Designing a minibinder for a DM13 domain-containing protein

The target is a DM13 domain-containing protein from Actinomycetes.

Target sequence: MRIRNLTSVVLLTAALTLSACGSDDGDTSSTAESSTGATTSPSTGTSADTDTSTDTSTGERTGTFEGLNGKSVAGTVTVTADAVSLAGFSSDEGPDLHVYLTNGTDEAAVSAGKEVDAIAYDEASQSFTLDGIDPGSYTDVVIHCDKAKAVFGAAPLA

Starting binder sequence: SYFYSKEAFFEALRNAKTPKEIIDLFEEYMEFQRKNPDPDNMVRMEVFELKSGGFFFVAEDEKTGVELSISEPVEDPNDRRRARELMKRQ

Predicted complex (target, then binder):
């Protein structure tokens, strides 16, 4: 091989241990006290199903990008009957990035999916018209580099 | 060892730390497979120049898929020339 005059590097672990901010606020749900009287105190604030129920609403779905295959992709996507819109978007640069509607996130899913448009890796807000494309049968939005045959990232739609 | 097999090439690519190392490995393996054609050792290598001025490198094994796809800033002029020559070769 050749000579490497590299410094050995570097790896960085930025293991950010989060301090759990939730070291508890344990008394957040203090049930209040009692008012008596047959009272069942329901929790205040109806914890509303903090469950994130992911509800596919008719006509509009959203997703958050995660990078795949060692790439970084960030931001959110909103898909309506007429458009795909990226917000807060950024991606690693590739020579020909496109946005796809897919069912799955591998190359086969991209090949079977629908190409929507070319994208810019460094523009946070982008919107693309869905002309003749029905988005309702797709489960994911994928950022794909066609020349590299590589998925850069995906956002599952909810 | 330092064998000229696709597996040794991919291992070297995974350990490369600079764009010059990637360019060196692409040049070396392209010449190796040209002199030693063997379907079981073939790697598709492509290089693209990016709008930012960097380069994007792809190395793909036909059976296992893309082993490297990465963008690198290439600032040394000789390395930029070499990367552009790799683009023209395939």
């Amino acid at each position: 091989m050749r000579i490497r005059n590299l410094t050995s590097v570097v790896l960085l672990t930025a293991a950010l241990t989060l301090s759990a901010c939730g070291s508890d606020d344990g008394d957040t749900s203090s049930t209040a006290e009692s008012s008596t009287g047959a009272t069942t105190s329901p929790s205040t604030g109806t914890s509303a199903d903090t469950d994130t129920s992911t509800d596919t609403s008719t006509g509009e779905r959203t997703g958050t990008f995660e990078g795949l295959n060692g790439k970084s992709v960030a931001g959110t996507v909103t898909v309506t009957a007429d458009a795909v819109s990226l917000a807060g978007f950024s991606s690693d640069e590739g020579p020909d990035l496109h946005v796809y509607l897919t069912n799955g996130t591998d190359e086969a899913a991209v090949s079977a999916g629908k190409e929507v448009d070319a994208i810019a890796y460094d523009e946070a807000s982008q919107s693309f018209t869905l002309d003749g494309i029905d988005p309702g049968s797709y489960t994911d939005v994928v950022i794909h580099c066609d020349k590299a045959k590589a998925v850069f990232g995906a956002a599952p739609l909810a | 060892s330092y064998f000229y097999s696709k597996e040794a090439f991919f291992e070297a690519l995974r350990n490369a730390k600079t764009p010059k190392e990637i360019i060196d490995l692409f040049e070396e393996y392209m010449e190796f497979q040209r002199k030693n054609p063997d379907p079981d050792n073939m790697v598709r290598m492509e290089v693209f120049e990016l709008k930012s001025g960097g380069f994007f490198f792809v190395a793909e094994d036909e059976k296992t898929g893309v082993e490297l796809s990465i963008s690198e800033p290439v600032e040394d002029p000789n390395d930029r020339r070499r990367a552009r020559e790799l683009m023209k070769r395939q």

All structures and binding outcomes here are computed predictions, and none comes from an assay.

Would the binder mutation R14Y make a stronger or a weaker candidate than the parent sequence, our starting binder? Result: Neither; predicted binding seems equivalent. In the binder's first helix, R14 has no lasting contact with the target. Tyrosine rests against target R4 and the binder repositions, with no evident benefit, so the parent stays.

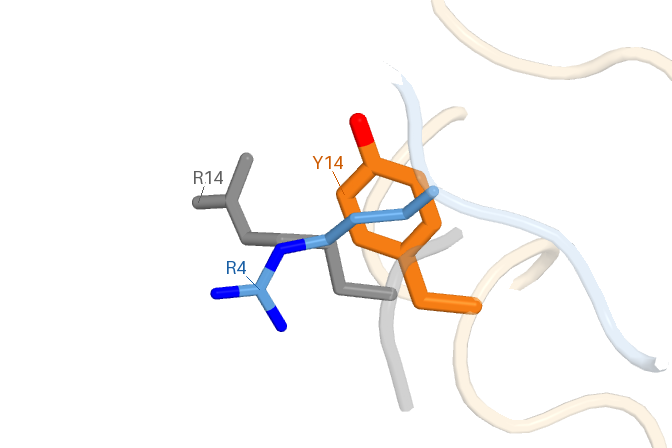
R14Y near target R4, with the old side chain gray, the new one orange and target residues blue, as in all the close-ups. The close-ups each come from a single predicted structure, whose polar contacts are dashed; the description keeps to bonds found in a majority of the models.

Do N15D, K17E and L50E together weaken the interaction? Result: Yes, the predicted interaction is far weaker. No reliable complex emerges. Binder N15 and K17 have little or no contact in the parent, but L50, on the first strand, lies against target E93, G94 and P95. A carboxylate there could repel E93, although this design cannot separate the mutations.

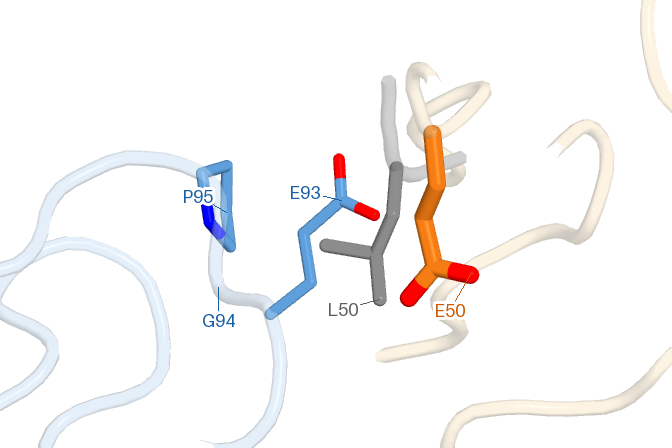
L50E with target E93, G94 and P95.

Is V58F an improvement or a regression? Result: A regression in predicted binding. On the binder's second strand, both valine and phenylalanine contact target A148, but the ring may be too bulky. The binder moves, gaining a hydrogen bond from its S71 to the target E93 backbone, while its F56 leaves target G94 and its S69 loses a hydrogen bond to target K71.

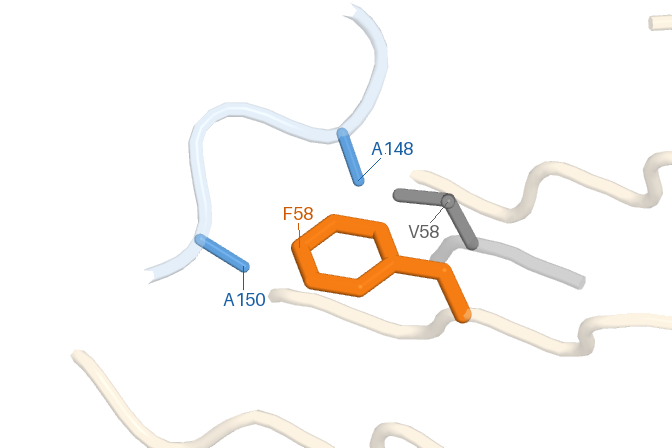
V58F with target A148 and A150.

If we introduce K17R, F48I and K51V, does binding go down? Result: Yes, it is predicted to drop. The binder cannot be placed with confidence. In the parent, its F48 sits against target P95 and K147, its K51 makes a backbone hydrogen bond with target E93, and K17 is peripheral. Losing the broad aromatic face could matter, as could a branched valine in the loop.

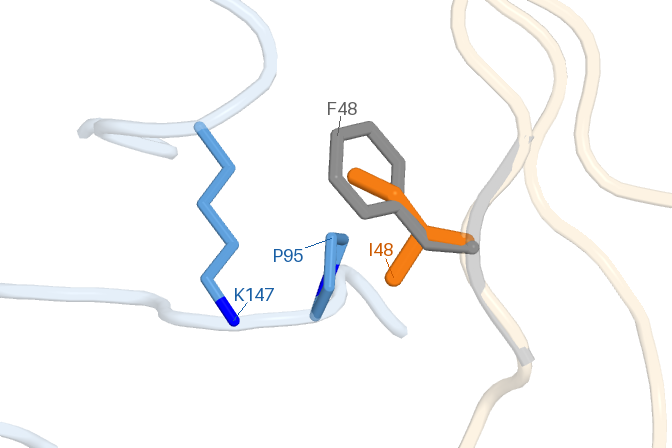
F48I with target P95 and K147, the variant laid onto the parent's pose.

Would K17L, S52N and S69Y make a stronger or a weaker candidate? Result: Far weaker, the prediction suggests. The binding mode becomes uncertain. Besides the peripheral K17, this design replaces small binder residues that make hydrogen bonds: S52 with target E93, and S69 with target K71. Larger side chains may not fit these close polar contacts, but the blame cannot be assigned.

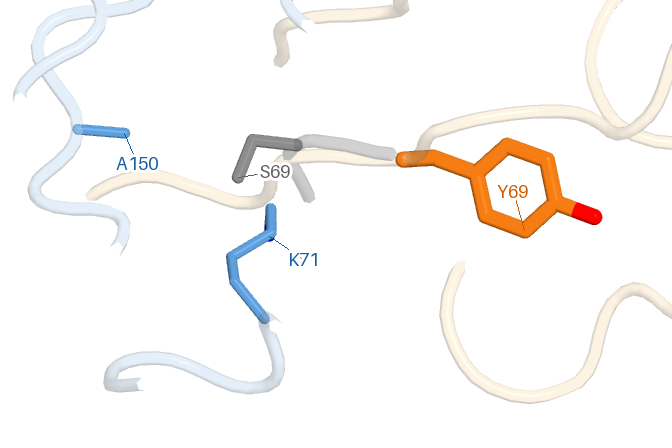
S69Y with target K71 and A150, the variant overlaid on the parent's pose.

Does L50F weaken the interaction? Result: Yes, by a large predicted margin. This mutation alone leaves no dependable model of the complex. Binder L50 fits against the target loop from E93 to P95, and since phenylalanine is also hydrophobic, the trouble is probably size or shape.

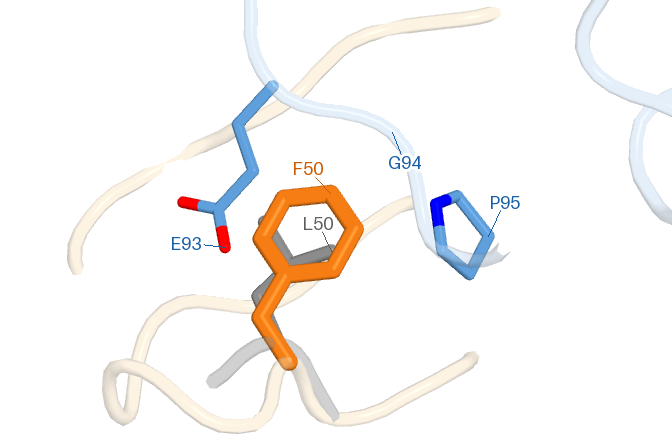
L50F with target E93, G94 and P95, the variant placed on the parent's pose.

Is F56I an improvement or a regression? Result: A large predicted regression. From the second strand, binder F56 spans target G94, P95, A148 and F152. Isoleucine presumably cannot cover that largely nonpolar patch, and no convincing complex forms.

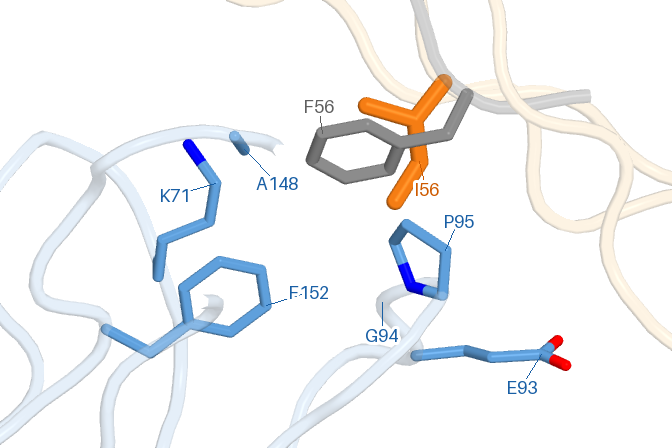
F56I with target K71, E93, G94, P95, A148 and F152, the variant laid onto the parent's pose.

If we introduce E60Q, does binding go down? Result: Yes, computed binding drops. Position 60, on the binder's second strand, only grazes target K149 with either residue. The binder shifts and its F56 loses target G94. Glutamine may give up a charge attraction without supplying a replacement contact.

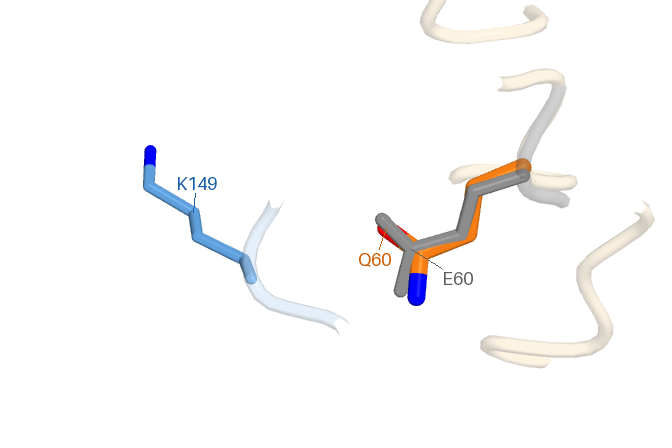
E60Q with target K149, the old binder laid onto the new pose.

Would R44M, F48L and K51H make a stronger or a weaker candidate? Result: Far weaker, as modelled. Methionine removes binder R44's positive charge near target K149, which might seem helpful. But the design also replaces the F48 ring against target P95 and K147, and alters K51 beside target E93. No trustworthy arrangement is found, and any of these mutations could be responsible.

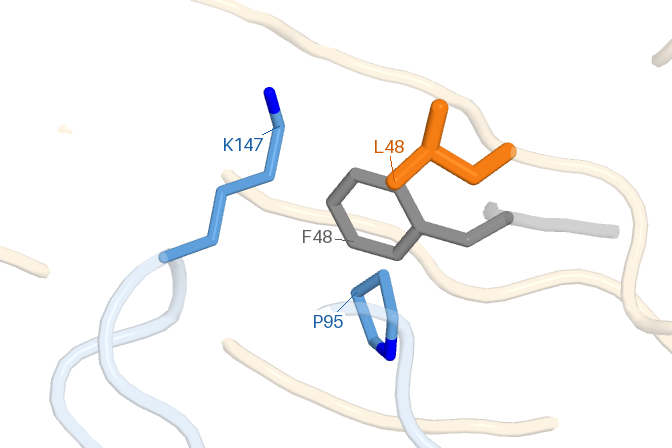
F48L with target P95 and K147.

Do M30L, L68F and N78E weaken the interaction? Result: No, it is predicted to tighten. Binder positions 30 and 78 lie in helices and 68 in the third strand, and none has a persistent target contact before or after. The contacts do not explain the gain, though an effect on the binder's own fold is possible. This design becomes the parent sequence.

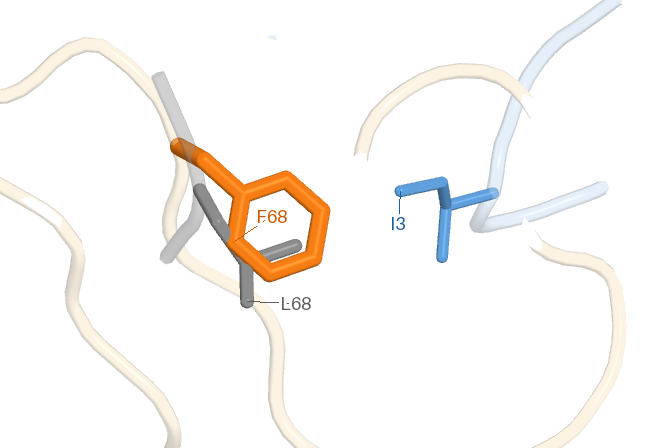
L68F with target I3.

On this parent, is R14Y an improvement or a regression? Result: A regression in predicted binding. Arginine brushes target R2, whereas tyrosine finds no lasting partner, and binder S69 loses its backbone hydrogen bond with target K71. A mutation's effect can depend on the sequence around it.

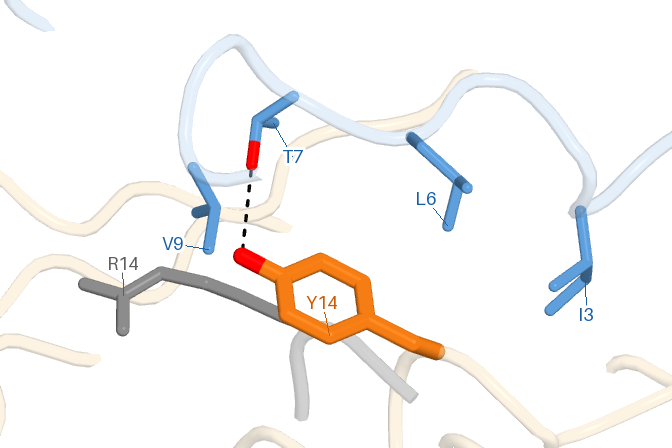
R14Y with target I3, L6, T7 and V9.

If we introduce S52Y, does binding go down? Result: Yes, predicted binding falls sharply. Binder S52 holds target E93 through both backbone and side-chain hydrogen bonding, and with tyrosine the complex cannot be modelled reliably. Tyrosine keeps a hydroxyl but carries it much farther out, so this loop position probably needs a small residue.

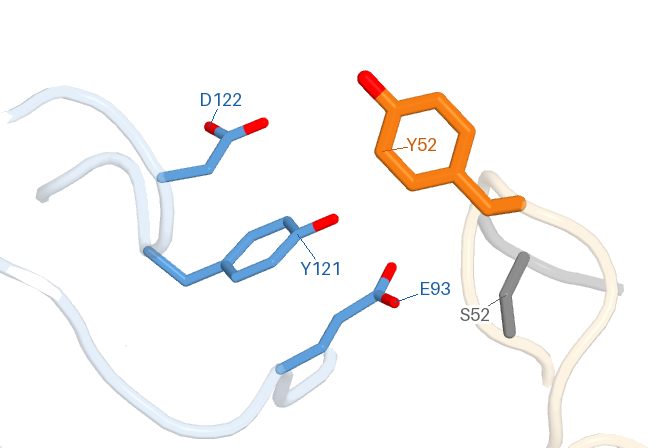
S52Y with target E93, Y121 and D122.

Would R14Y, E46Q and E60K make a stronger or a weaker candidate? Result: Stronger, the prediction suggests. Binder Y14 now lies against target V10. Position 46, on the first strand, goes from skimming target K147 to hydrogen bonding with its backbone. Position 60 trades the salt bridge it has formed with target K149 in this parent for a bond to that residue's backbone.

As the binder resettles, its R44 exchanges an unfavorable approach to target K149 for a hydrogen bond to the A148 backbone. Its F48 also reaches A148, and its E67 forms a salt bridge with target K71. Binder V58 loosens from A148, and S69 loses its backbone bond with K71. The new bonds to the target backbone may explain the gain, but no single mutation can claim it. This design becomes the parent.

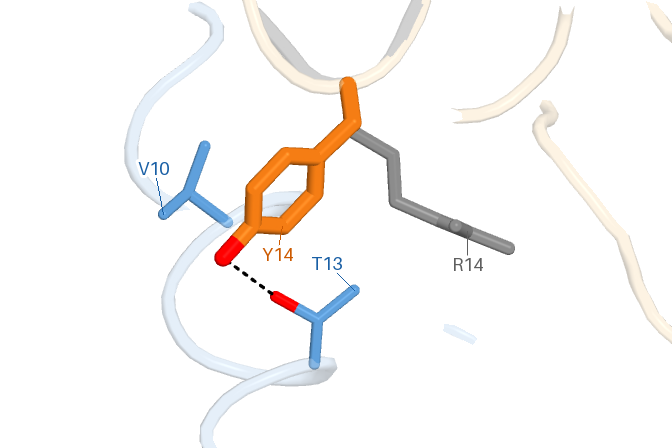
R14Y with target V10 and T13, the old binder overlaid on the new pose.

Do S1Q, F68L and E72S weaken the interaction? Result: Yes, the predicted loss is large. Binder position 1 stays clear of the target, L68 just reaches target N69, and position 72 loses faint contacts with target R4 and L6. The larger changes lie elsewhere: the binder moves, its Q46 bond to target K147 breaks, and its F56 and E67 both lose target K71. The third-strand mutations may be acting indirectly.

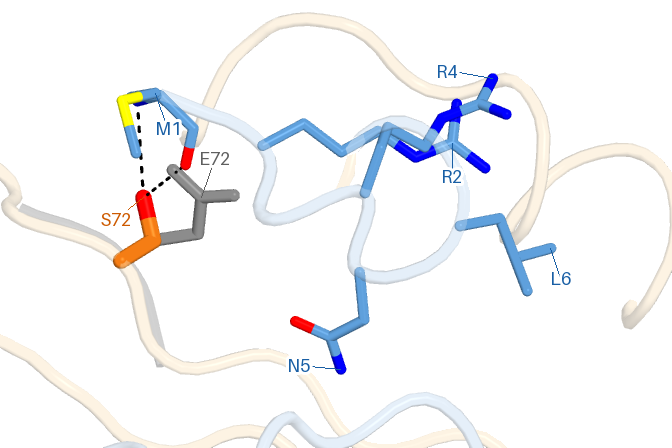
E72S with target M1, R2, R4, N5 and L6.

Is the design with K60R, E67Q and I70V an improvement or a regression? Result: A predicted regression. Binder R60 bonds to the backbone of target A148 as well as K149, but neutral Q67 loses the salt bridge with target K71, and V70 loses target L6. The binder shifts, and its R44 and Q46 release the target backbone. These losses seem to outweigh the added bond.

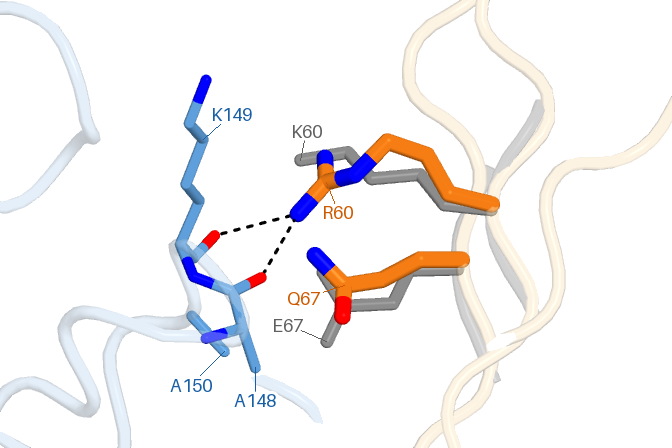
E67Q and K60R with target A148, K149 and A150, the old binder laid onto the new pose.

If we introduce Y14K, R44Y and I70V, does binding go down? Result: Yes, it is expected to drop. Binder K14 loses target V10, Y44 loses the bond to the target A148 backbone, and V70 exchanges target L6 for a faint touch on M1. The repositioned binder regains its S69 backbone bond with target K71, but loses its Q46 bond to K147, its F48 contact with A148 and its E67 salt bridge. Removing arginine's long hydrogen-bond donor is one plausible cause.

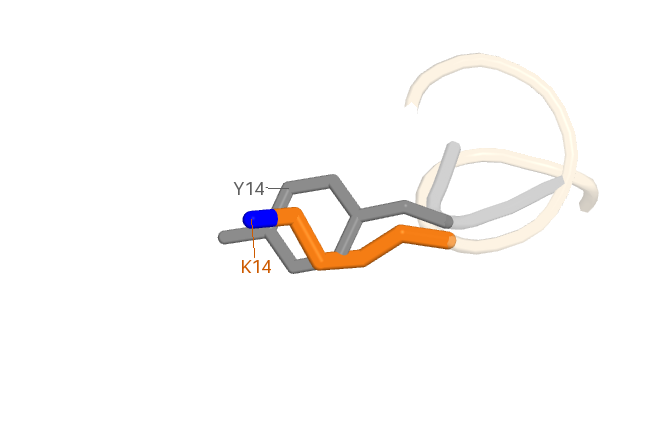
Y14K, with the old binder laid onto the new pose and no target residue close enough to draw.

Would Y14F make a stronger or a weaker candidate? Result: Stronger, according to the prediction. Removing the hydroxyl leaves binder position 14 without its contact with target V10 or any steady replacement, so the contacts do not account for the gain. F14 is carried into the parent.

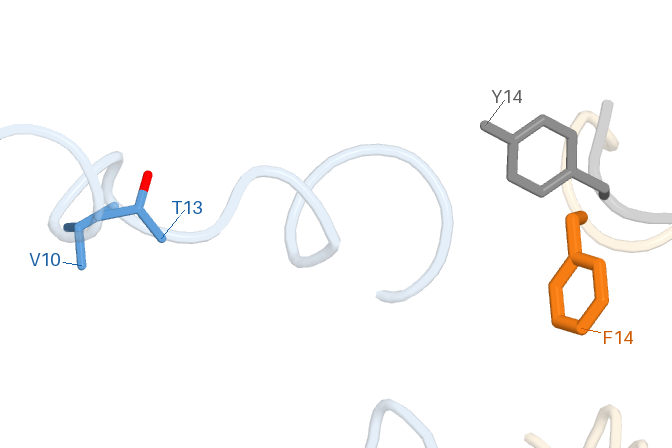
Y14F with target V10 and T13.

Does V58I weaken the interaction? Result: No, the modelled interaction tightens. Binder V58 has only marginal contact with target A148 in this parent, and isoleucine sits firmly against it. The binder adjusts and its Q46 loses the bond to the target K147 backbone. One extra carbon seems to fill a gap that suited phenylalanine poorly in the starting binder. I58 is kept.

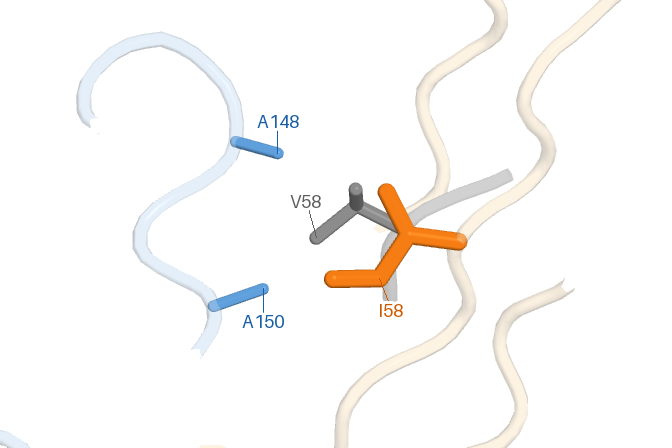
V58I with target A148 and A150.

This is the best design overall, carrying R14F, M30L, E46Q, V58I, E60K, L68F and N78E. Its predicted binding is far better than the starting binder's, and its interface is modelled with confidence.

Final binder sequence: SYFYSKEAFFEALFNAKTPKEIIDLFEEYLEFQRKNPDPDNMVRMQVFELKSGGFFFIAKDEKTGVEFSISEPVEDPEDRRRARELMKRQ

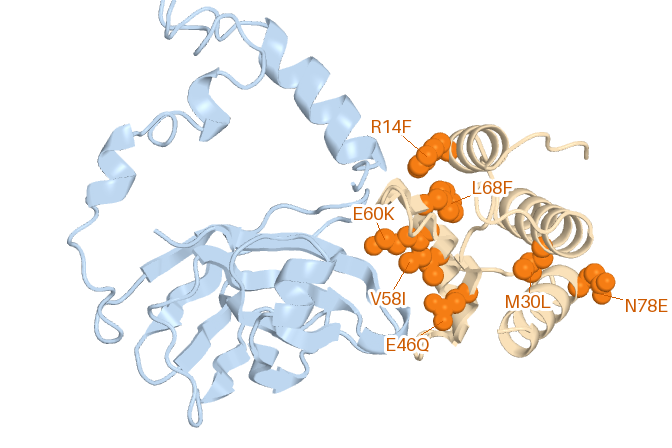
The whole final complex, with the target pale blue, the binder pale orange and side chains that differ from the start as orange spheres.

What does this target want from a binder? The predictions favor closely fitted hydrophobic side chains on the binder's strands: leucine at 50 against target E93 to P95, phenylalanine at 56 against target K71, P95, A148 and F152, and isoleucine at 58 against target A148. They also support phenylalanine at 48 against target P95, K147 and A148, though it was only replaced alongside other mutations.

Around that core, they favor precise polar contacts. Target E93 takes hydrogen bonds from the binder's K51 backbone, small S52 and S71. Target K71 pairs with binder S69 and acidic E67, and the backbone of target A148 and K149 accepts bonds from binder R44. Of these positions, only 52 was tested alone.

The predictions argue against aromatic bulk at binder positions 50, 52 and 58, and against trading the ring at 56 for isoleucine. More tentatively, they discourage a negative charge at 50 and removing the charges at 44 and 67.